Q: What is the target?

A: A Gilvimarinus protein containing an antitoxin Xre/MbcA/ParS-like toxin-binding domain, possibly just that domain here. The site spans helices and adjoining loops, mixing hydrophobic and polar residues. The binder is a nanobody. All structures, and all verdicts on whether binding rises, falls or holds, come from computation rather than measurement.

Q: Both chains are numbered sequentially, without an antibody scheme.

Target: MNRAAENILTRWGISPSDQRLILGVPESENAYEEKGEYIIAIDDALKRLFENPKNIDQFMTMKNYNPPFCGLRPIDLLLSGDIRDFKKAWLAINAVARGHL

Starting nanobody: QVQLQESGGGLVQAGGSLRLSCAASGGTISNYDIGWFRQAPGKEREFVAASRGSGGSTYYADSVRGRFTISRDNAKNTVYLEMNSLKPEDTAVYYCAASYNNSFPPFDDDWYDFWGQGTQVTVSS

Backbone model:
């Protein structure tokens, strides 16, 4: 059960309906748990990247012009429900959080 | 993480000019919004100028508009603040700051998480 991932999405301000689009449901997707792990990893990377809690909590819902977001909100990449888009978002944020680009 | 170092401050007569540099390492400045802020003794830190990492938009405080110019040199991973027609009230420590988040109000220093150590600018009358 990815309660931690759901709590993170709620803290980011994501509606319950959009949370279902992002994570899917446990019974119908073998990737449900993997998506949750990406959400947790993204949140961890945001906490390393930003010191300001507003930035940590709001980054995913504010437009970002860097690849792969290209003028969309980072959360919009996750709304597809495609695990490859989760990986793209995580790689971009984690790389900057580590300082190696 | 990106690290920033300002340079180019100093003492100048009123009406003079200076160019400040904000050199970045550990990150590519084209991925960051860059802002310049300043703080005079006994005053709050205030916004001076900003440059968006995407689209090239620039922003200036009213007190410096027309006198200061912010620019980027991506090849040198450096942002500049060209300051002309300097006044004694421009005396302050000048800081550059960066944010990977690039859709916030550029004058709001709460959104910048990476800060340089500052460089002193003193304008004598």

What happens with Asn31 to Tyr in CDR1 and Phe104 to Val in CDR3?

A: This is expected to be a much stronger binder and becomes the working design. Tyr31 keeps the backbone hydrogen bond to target Asn66 and adds packing against it and Leu101. Val104 settles against target Met62, which phenylalanine only grazed. Either replacement may drive the gain.

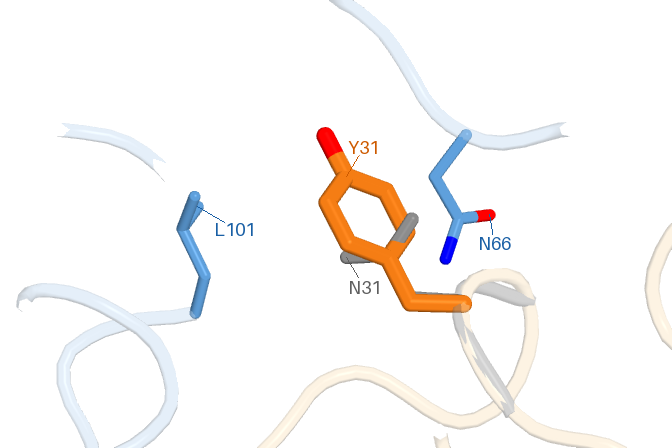
Asn31 to Tyr beside Asn66 and Leu101, with the old side chain gray, the new orange and target residues blue. These views use one predicted model apiece and draw its polar contacts as dashes; the text goes by what most predictions agree on, which may be fewer bonds.

Q: Next, Gly27 to Tyr in CDR1 with Asp113 to Lys in CDR3?

A: A much weaker binder is expected, with no reliable placement. Gly27 hardly met the target, while Asp113 lay against target Phe50 and hydrogen-bonded to Asn55. Reversing its charge is a plausible cause.

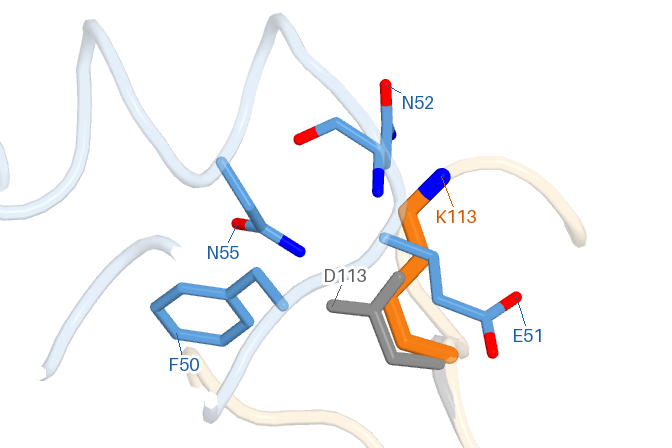
Asp113 to Lys, overlaid on the earlier pose, near target Phe50 and Asn55.

Q: And Tyr100 to Gln in CDR3?

A: Expect a much weaker binder, its position uncertain. Tyrosine rested against target Leu49, Phe50, Phe59 and Val96. Glutamine, smaller and polar, probably cannot fill that hydrophobic patch.

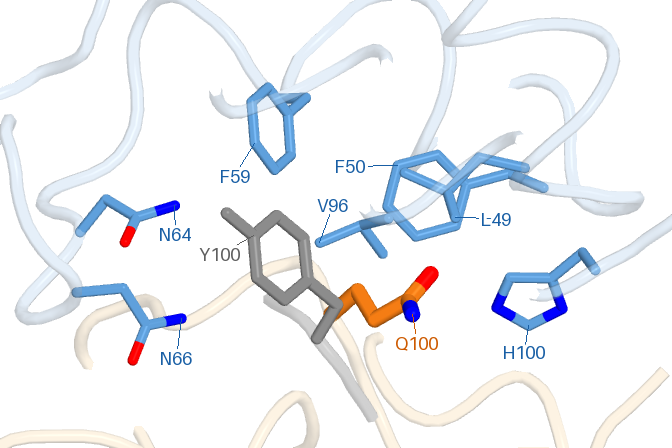
Tyr100 to Gln near target Leu49, Phe50, Phe59 and Val96.

Q: What about Ser30 to Gly in CDR1, with Tyr100 to Asp, Val104 to Leu and Asp110 to Glu in CDR3?

A: The variant is expected to be a much weaker binder and has no dependable pose. Putting charge in Tyr100's hydrophobic patch looks costly, though Val104's contact with target Met62 and Asp110's salt bridge to Lys54 could also suffer.

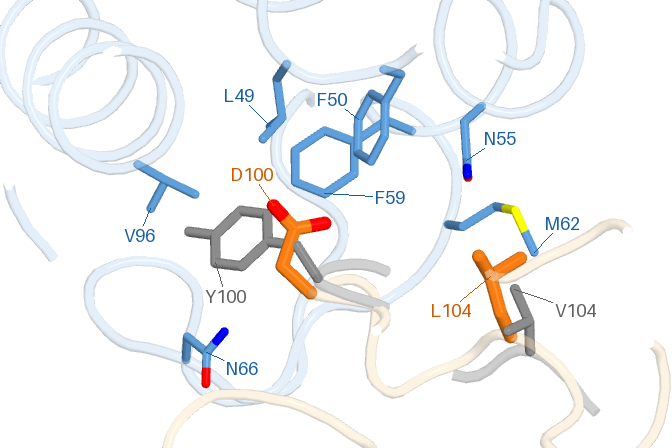
Tyr100 to Asp and Val104 to Leu, overlaid on the earlier pose, near target Phe59 and Met62.

Q: Asn101 to Tyr and Ser103 to Leu, both in CDR3?

A: These give a much weaker expected binder, without a settled pose. Asn101 hydrogen-bonded to target Asn55, and Ser103 to the backbone of Lys63. Bulkier side chains may not fit these polar contacts.

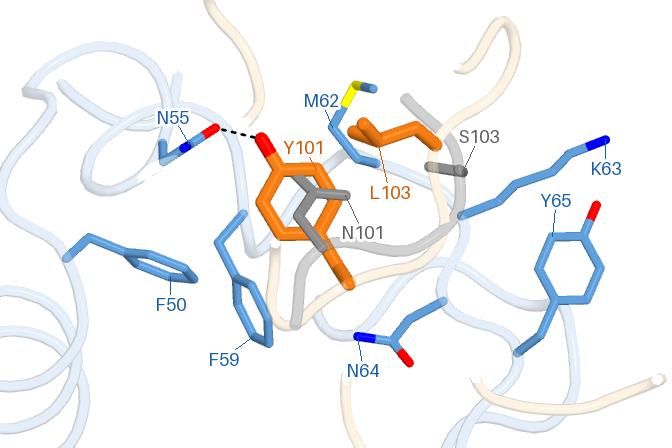
Asn101 to Tyr and Ser103 to Leu near target Asn55 and Lys63.

Q: How do Ser30 to Arg and Tyr31 to Phe fare in CDR1?

A: A weaker binder is expected. Arginine, like serine, only brushes target Asn66, and phenylalanine keeps tyrosine's contacts. Binder Trp111 loses its backbone hydrogen bond to target Asn55, but nothing local explains the decline.

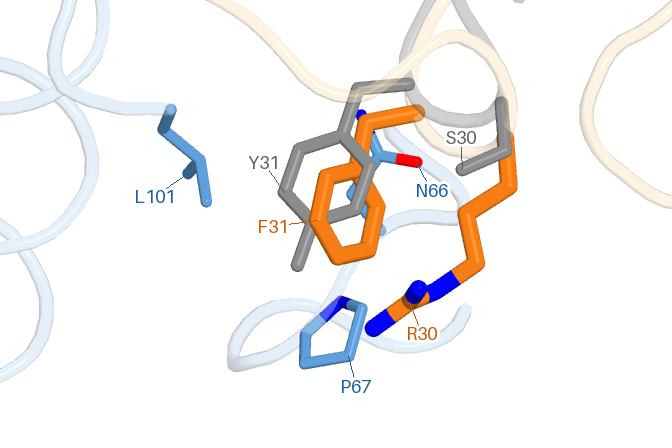
Tyr31 to Phe and Ser30 to Arg near target Asn66 and Leu101.

Q: Ser54 to Met in CDR2?

A: It is expected to be a comparable binder, so the working design stays. Methionine lies against target Tyr65, which serine scarcely reached, without evident benefit.

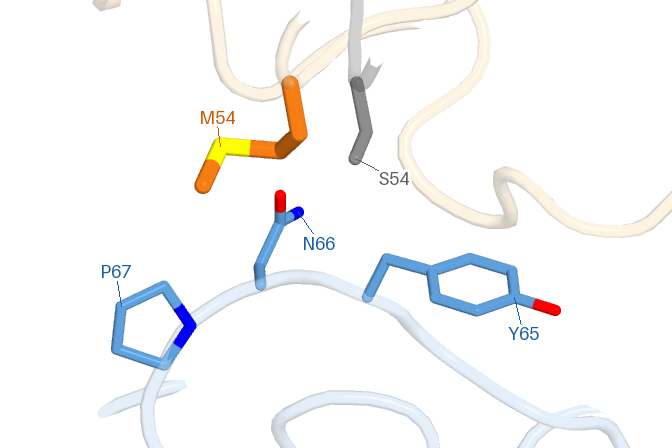
Ser54 to Met beside target Tyr65.

Q: What does Pro106 to Val do in CDR3?

A: It yields a stronger expected binder and is carried forward. Neither residue steadily contacts the target, though binder Ser54 now rests against target Tyr65. Removing proline's backbone constraint may let the loop settle differently.

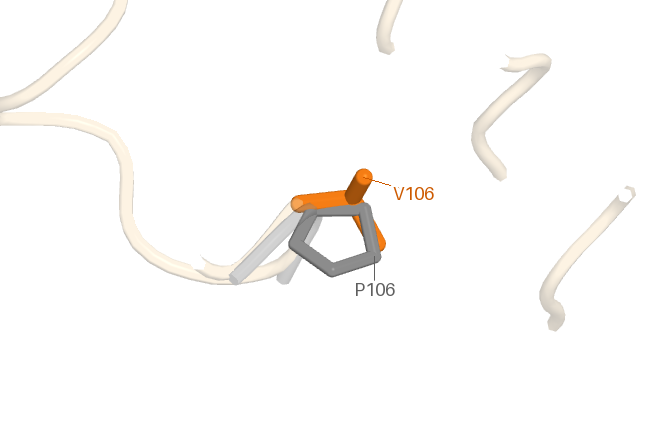
Pro106 to Val, with no target residue close enough to draw.

Q: Now Tyr31 to Phe and Tyr32 to Leu in CDR1, Ser54 to Asn in CDR2, and Asp113 to Leu in CDR3?

A: Together they are expected to make a much weaker binder, with no trustworthy placement. All four positions touched the target. Tyr32, for instance, lay against target Val96 and Leu101 and hydrogen-bonded to Leu101's backbone, which a leucine side chain cannot do. This round cannot apportion blame.

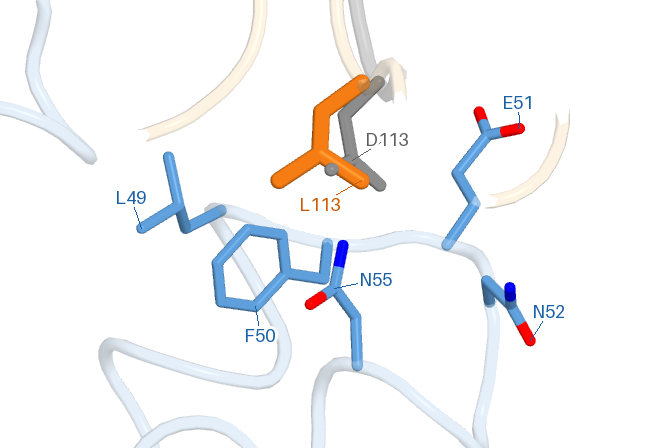
Asp113 to Leu, overlaid on the earlier pose, near target Phe50 and Asn55.

Q: Tyr32 to Val alone?

A: The expectation is a much weaker binder, again without a clear pose. Valine lacks the ring and hydroxyl, and probably falls short of target Val96 and Leu101.

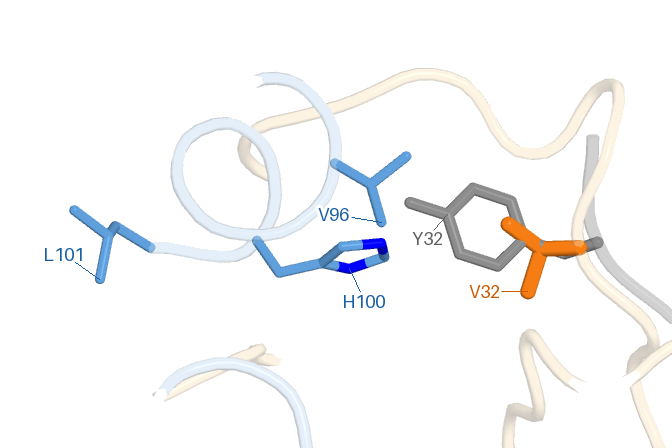
Tyr32 to Val near target Val96 and Leu101.

Q: Ser54 to Met with Gly56 to Asp, in CDR2?

A: Neither a stronger nor a weaker binder is expected, and the pair is not kept. Methionine extends serine's contact with target Tyr65 to Asn66, while position 56 stays clear of the interface.

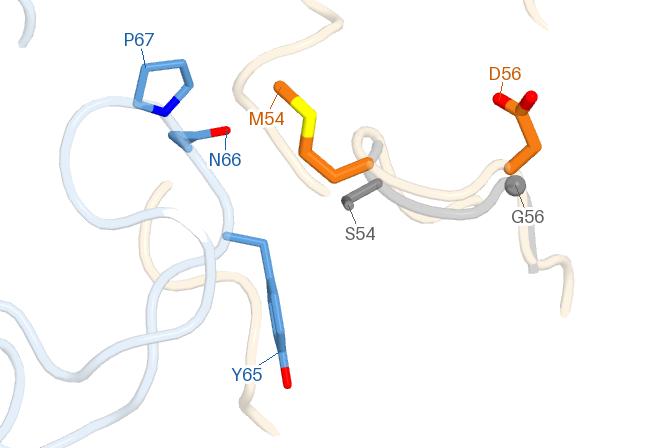
Ser54 to Met and Gly56 to Asp, with target Tyr65 and Asn66.

Q: What about Tyr32 to Asn in CDR1 and Ser57 to Glu in CDR2?

A: This is expected to be a much weaker binder. Asn32 gives up target Val96 and Leu101 and merely skims Asn66, to which binder Tyr31 and Asn102 lose hydrogen bonds. Position 57 makes no lasting contact either way, so the missing ring is the likelier cause.

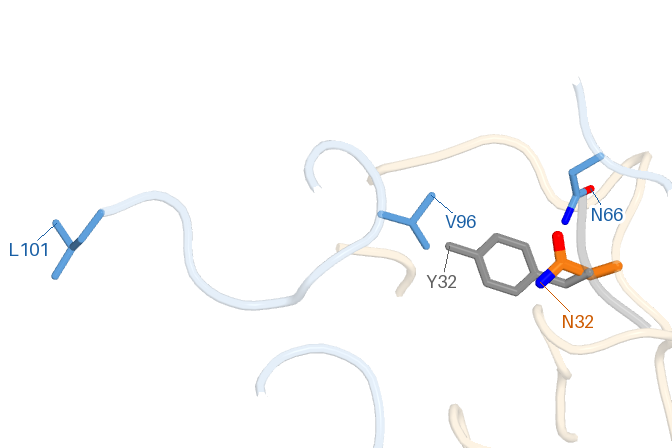
Tyr32 to Asn near target Asn66, Val96 and Leu101.

Q: Tyr31 to Gln in CDR1 with Asp113 to Tyr in CDR3?

A: Expect a much weaker binder that cannot be placed reliably. One replacement removes a ring from target Asn66, Pro67 and Leu101, and the other swaps a small acid for a ring beside Phe50 and Asn55. Either could hurt.

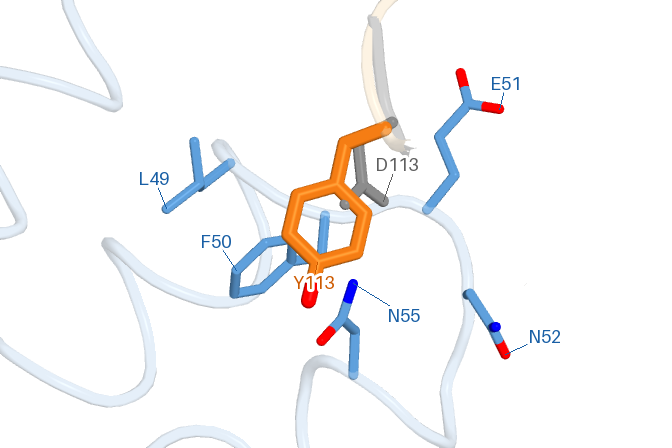
Asp113 to Tyr, overlaid on the earlier pose, near target Phe50 and Asn55.

Q: And Ser54 to Met in CDR2, with Phe107 to Tyr, Asp113 to Glu and Phe114 to Lys in CDR3?

A: A stronger binder is expected, and all four enter the working design. Met54 covers target Tyr65 and Asn66, while position 107 remains off the interface. Glu113 keeps the charge and the contact with target Phe50, but not the hydrogen bond to Asn55. Lys114 leaves target Leu49, and binder Tyr32 loses its Val96 packing and Leu101 hydrogen bond. The contacts do not explain the gain, especially as Met54 alone was neutral earlier.

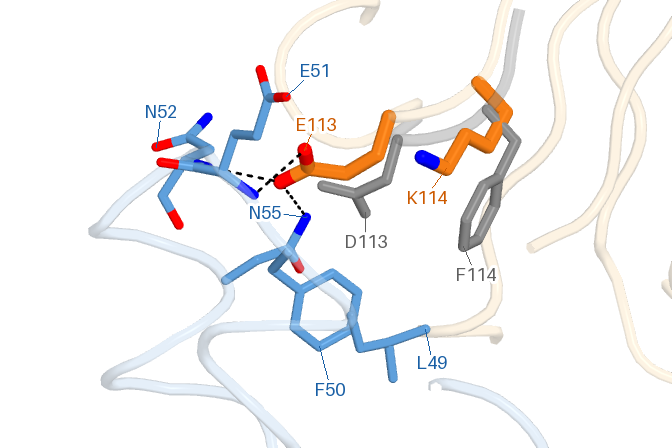
Asp113 to Glu and Phe114 to Lys near target Leu49, Phe50 and Asn55.

Q: Tyr100 to Ile and Asn102 to His, in CDR3?

A: The result is a much weaker expected binder, its pose unresolved. Isoleucine is hydrophobic but may lack tyrosine's reach across target Leu49, Phe59 and Val96. Histidine could also disrupt Asn102's hydrogen bonds to target Asn66 and Tyr65's backbone.

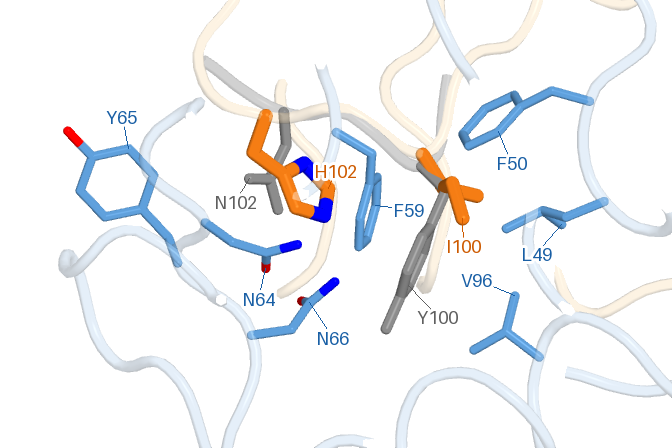
Tyr100 to Ile and Asn102 to His near target Phe59, Tyr65 and Asn66.

Q: Asn102 to Ser with neighboring Ser103 to Val?

A: A much weaker binder is expected, with no convincing placement. Serine may be too short for asparagine's hydrogen bonds, and valine has no hydroxyl to offer the backbone of target Lys63.

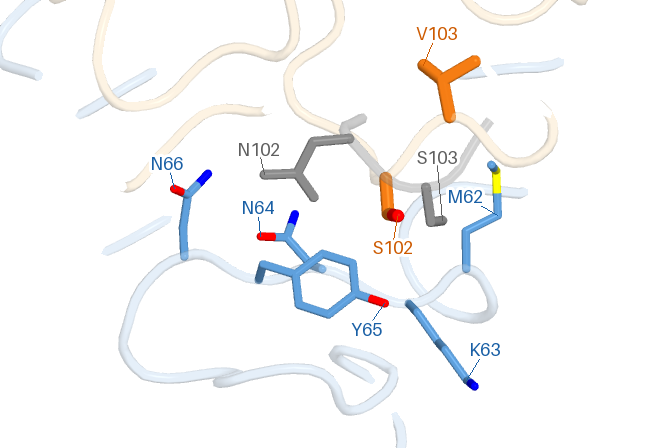
Asn102 to Ser and Ser103 to Val along target Lys63 to Asn66.

Q: What of Gly27 to Asp and Tyr32 to Asp in CDR1, with Ser103 to Val and Asp110 to Glu in CDR3?

A: This is expected to be a much weaker binder and lacks a credible pose. Gly27 and Tyr32 had little target contact by now, but Ser103's hydrogen bond is removed, and glutamate's extra length may disturb the salt bridge to target Lys54. No single cause is isolated.

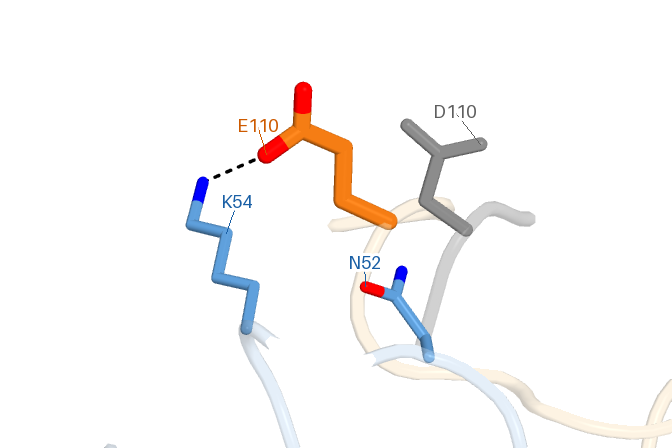
Asp110 to Glu near target Asn52 and Lys54.

Q: Glu113 to Ile in CDR3?

A: Expect a much weaker binder. Isoleucine touches target Leu49 as well as Phe50, but binder Tyr100 loses Leu49, and the hydrogen bonds from binder Gln1 to target Arg48 and binder Asn101 to target Asn55 disappear. Hydrophobic bulk here seems to unsettle other contacts.

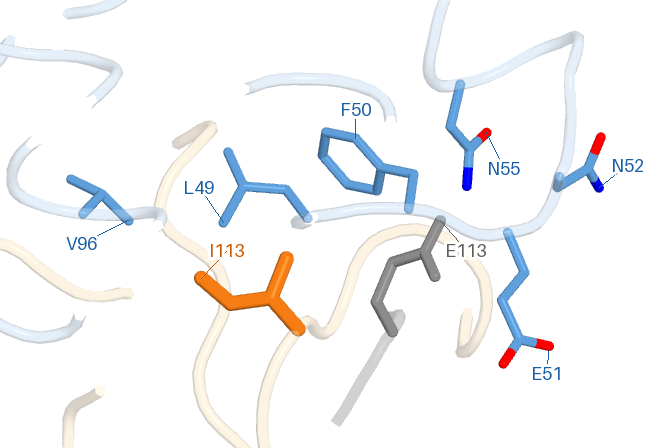
Glu113 to Ile near target Leu49, Phe50 and Asn55.

Q: Which design is best overall?

A: The one carrying Tyr31, Met54, Val104, Val106, Tyr107, Glu113 and Lys114. It is expected to be a much stronger binder than the start, and its interface is confidently predicted.

Final nanobody: QVQLQESGGGLVQAGGSLRLSCAASGGTISYYDIGWFRQAPGKEREFVAASRGMGGSTYYADSVRGRFTISRDNAKNTVYLEMNSLKPEDTAVYYCAASYNNSVPVYDDDWYEKWGQGTQVTVSS

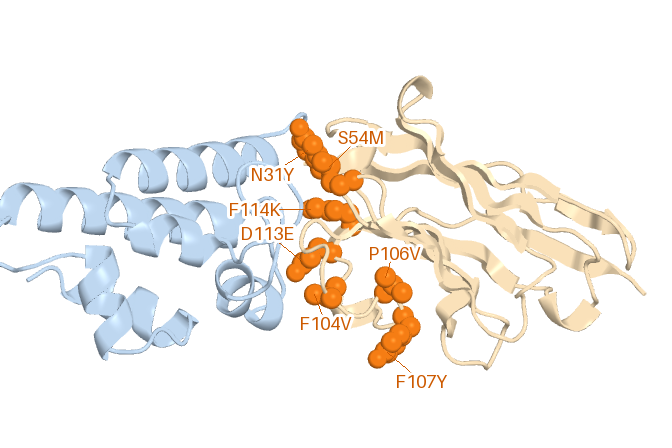
The final complex, target pale blue and binder pale orange, with changed side chains as orange spheres.

Q: What does this target want from a binder?

A: The predictions favor a CDR3 that sets Tyr100 against target Leu49, Phe59 and Val96, followed by small polar residues, Asn101, Asn102 and Ser103, hydrogen-bonding to target Asn55 and the Lys63 to Asn66 loop. Binder Val104 and Trp111 cover target Met62, Asp110 pairs with target Lys54, and an acidic residue suits binder position 113. In CDR1 they favor tyrosines at 31 and 32, while CDR2 position 54 accepts serine or methionine. They argue against removing the ring at 32 or 100, putting hydrophobic or positive residues at 113, and disturbing 101 to 103, although those three were only tested in combinations.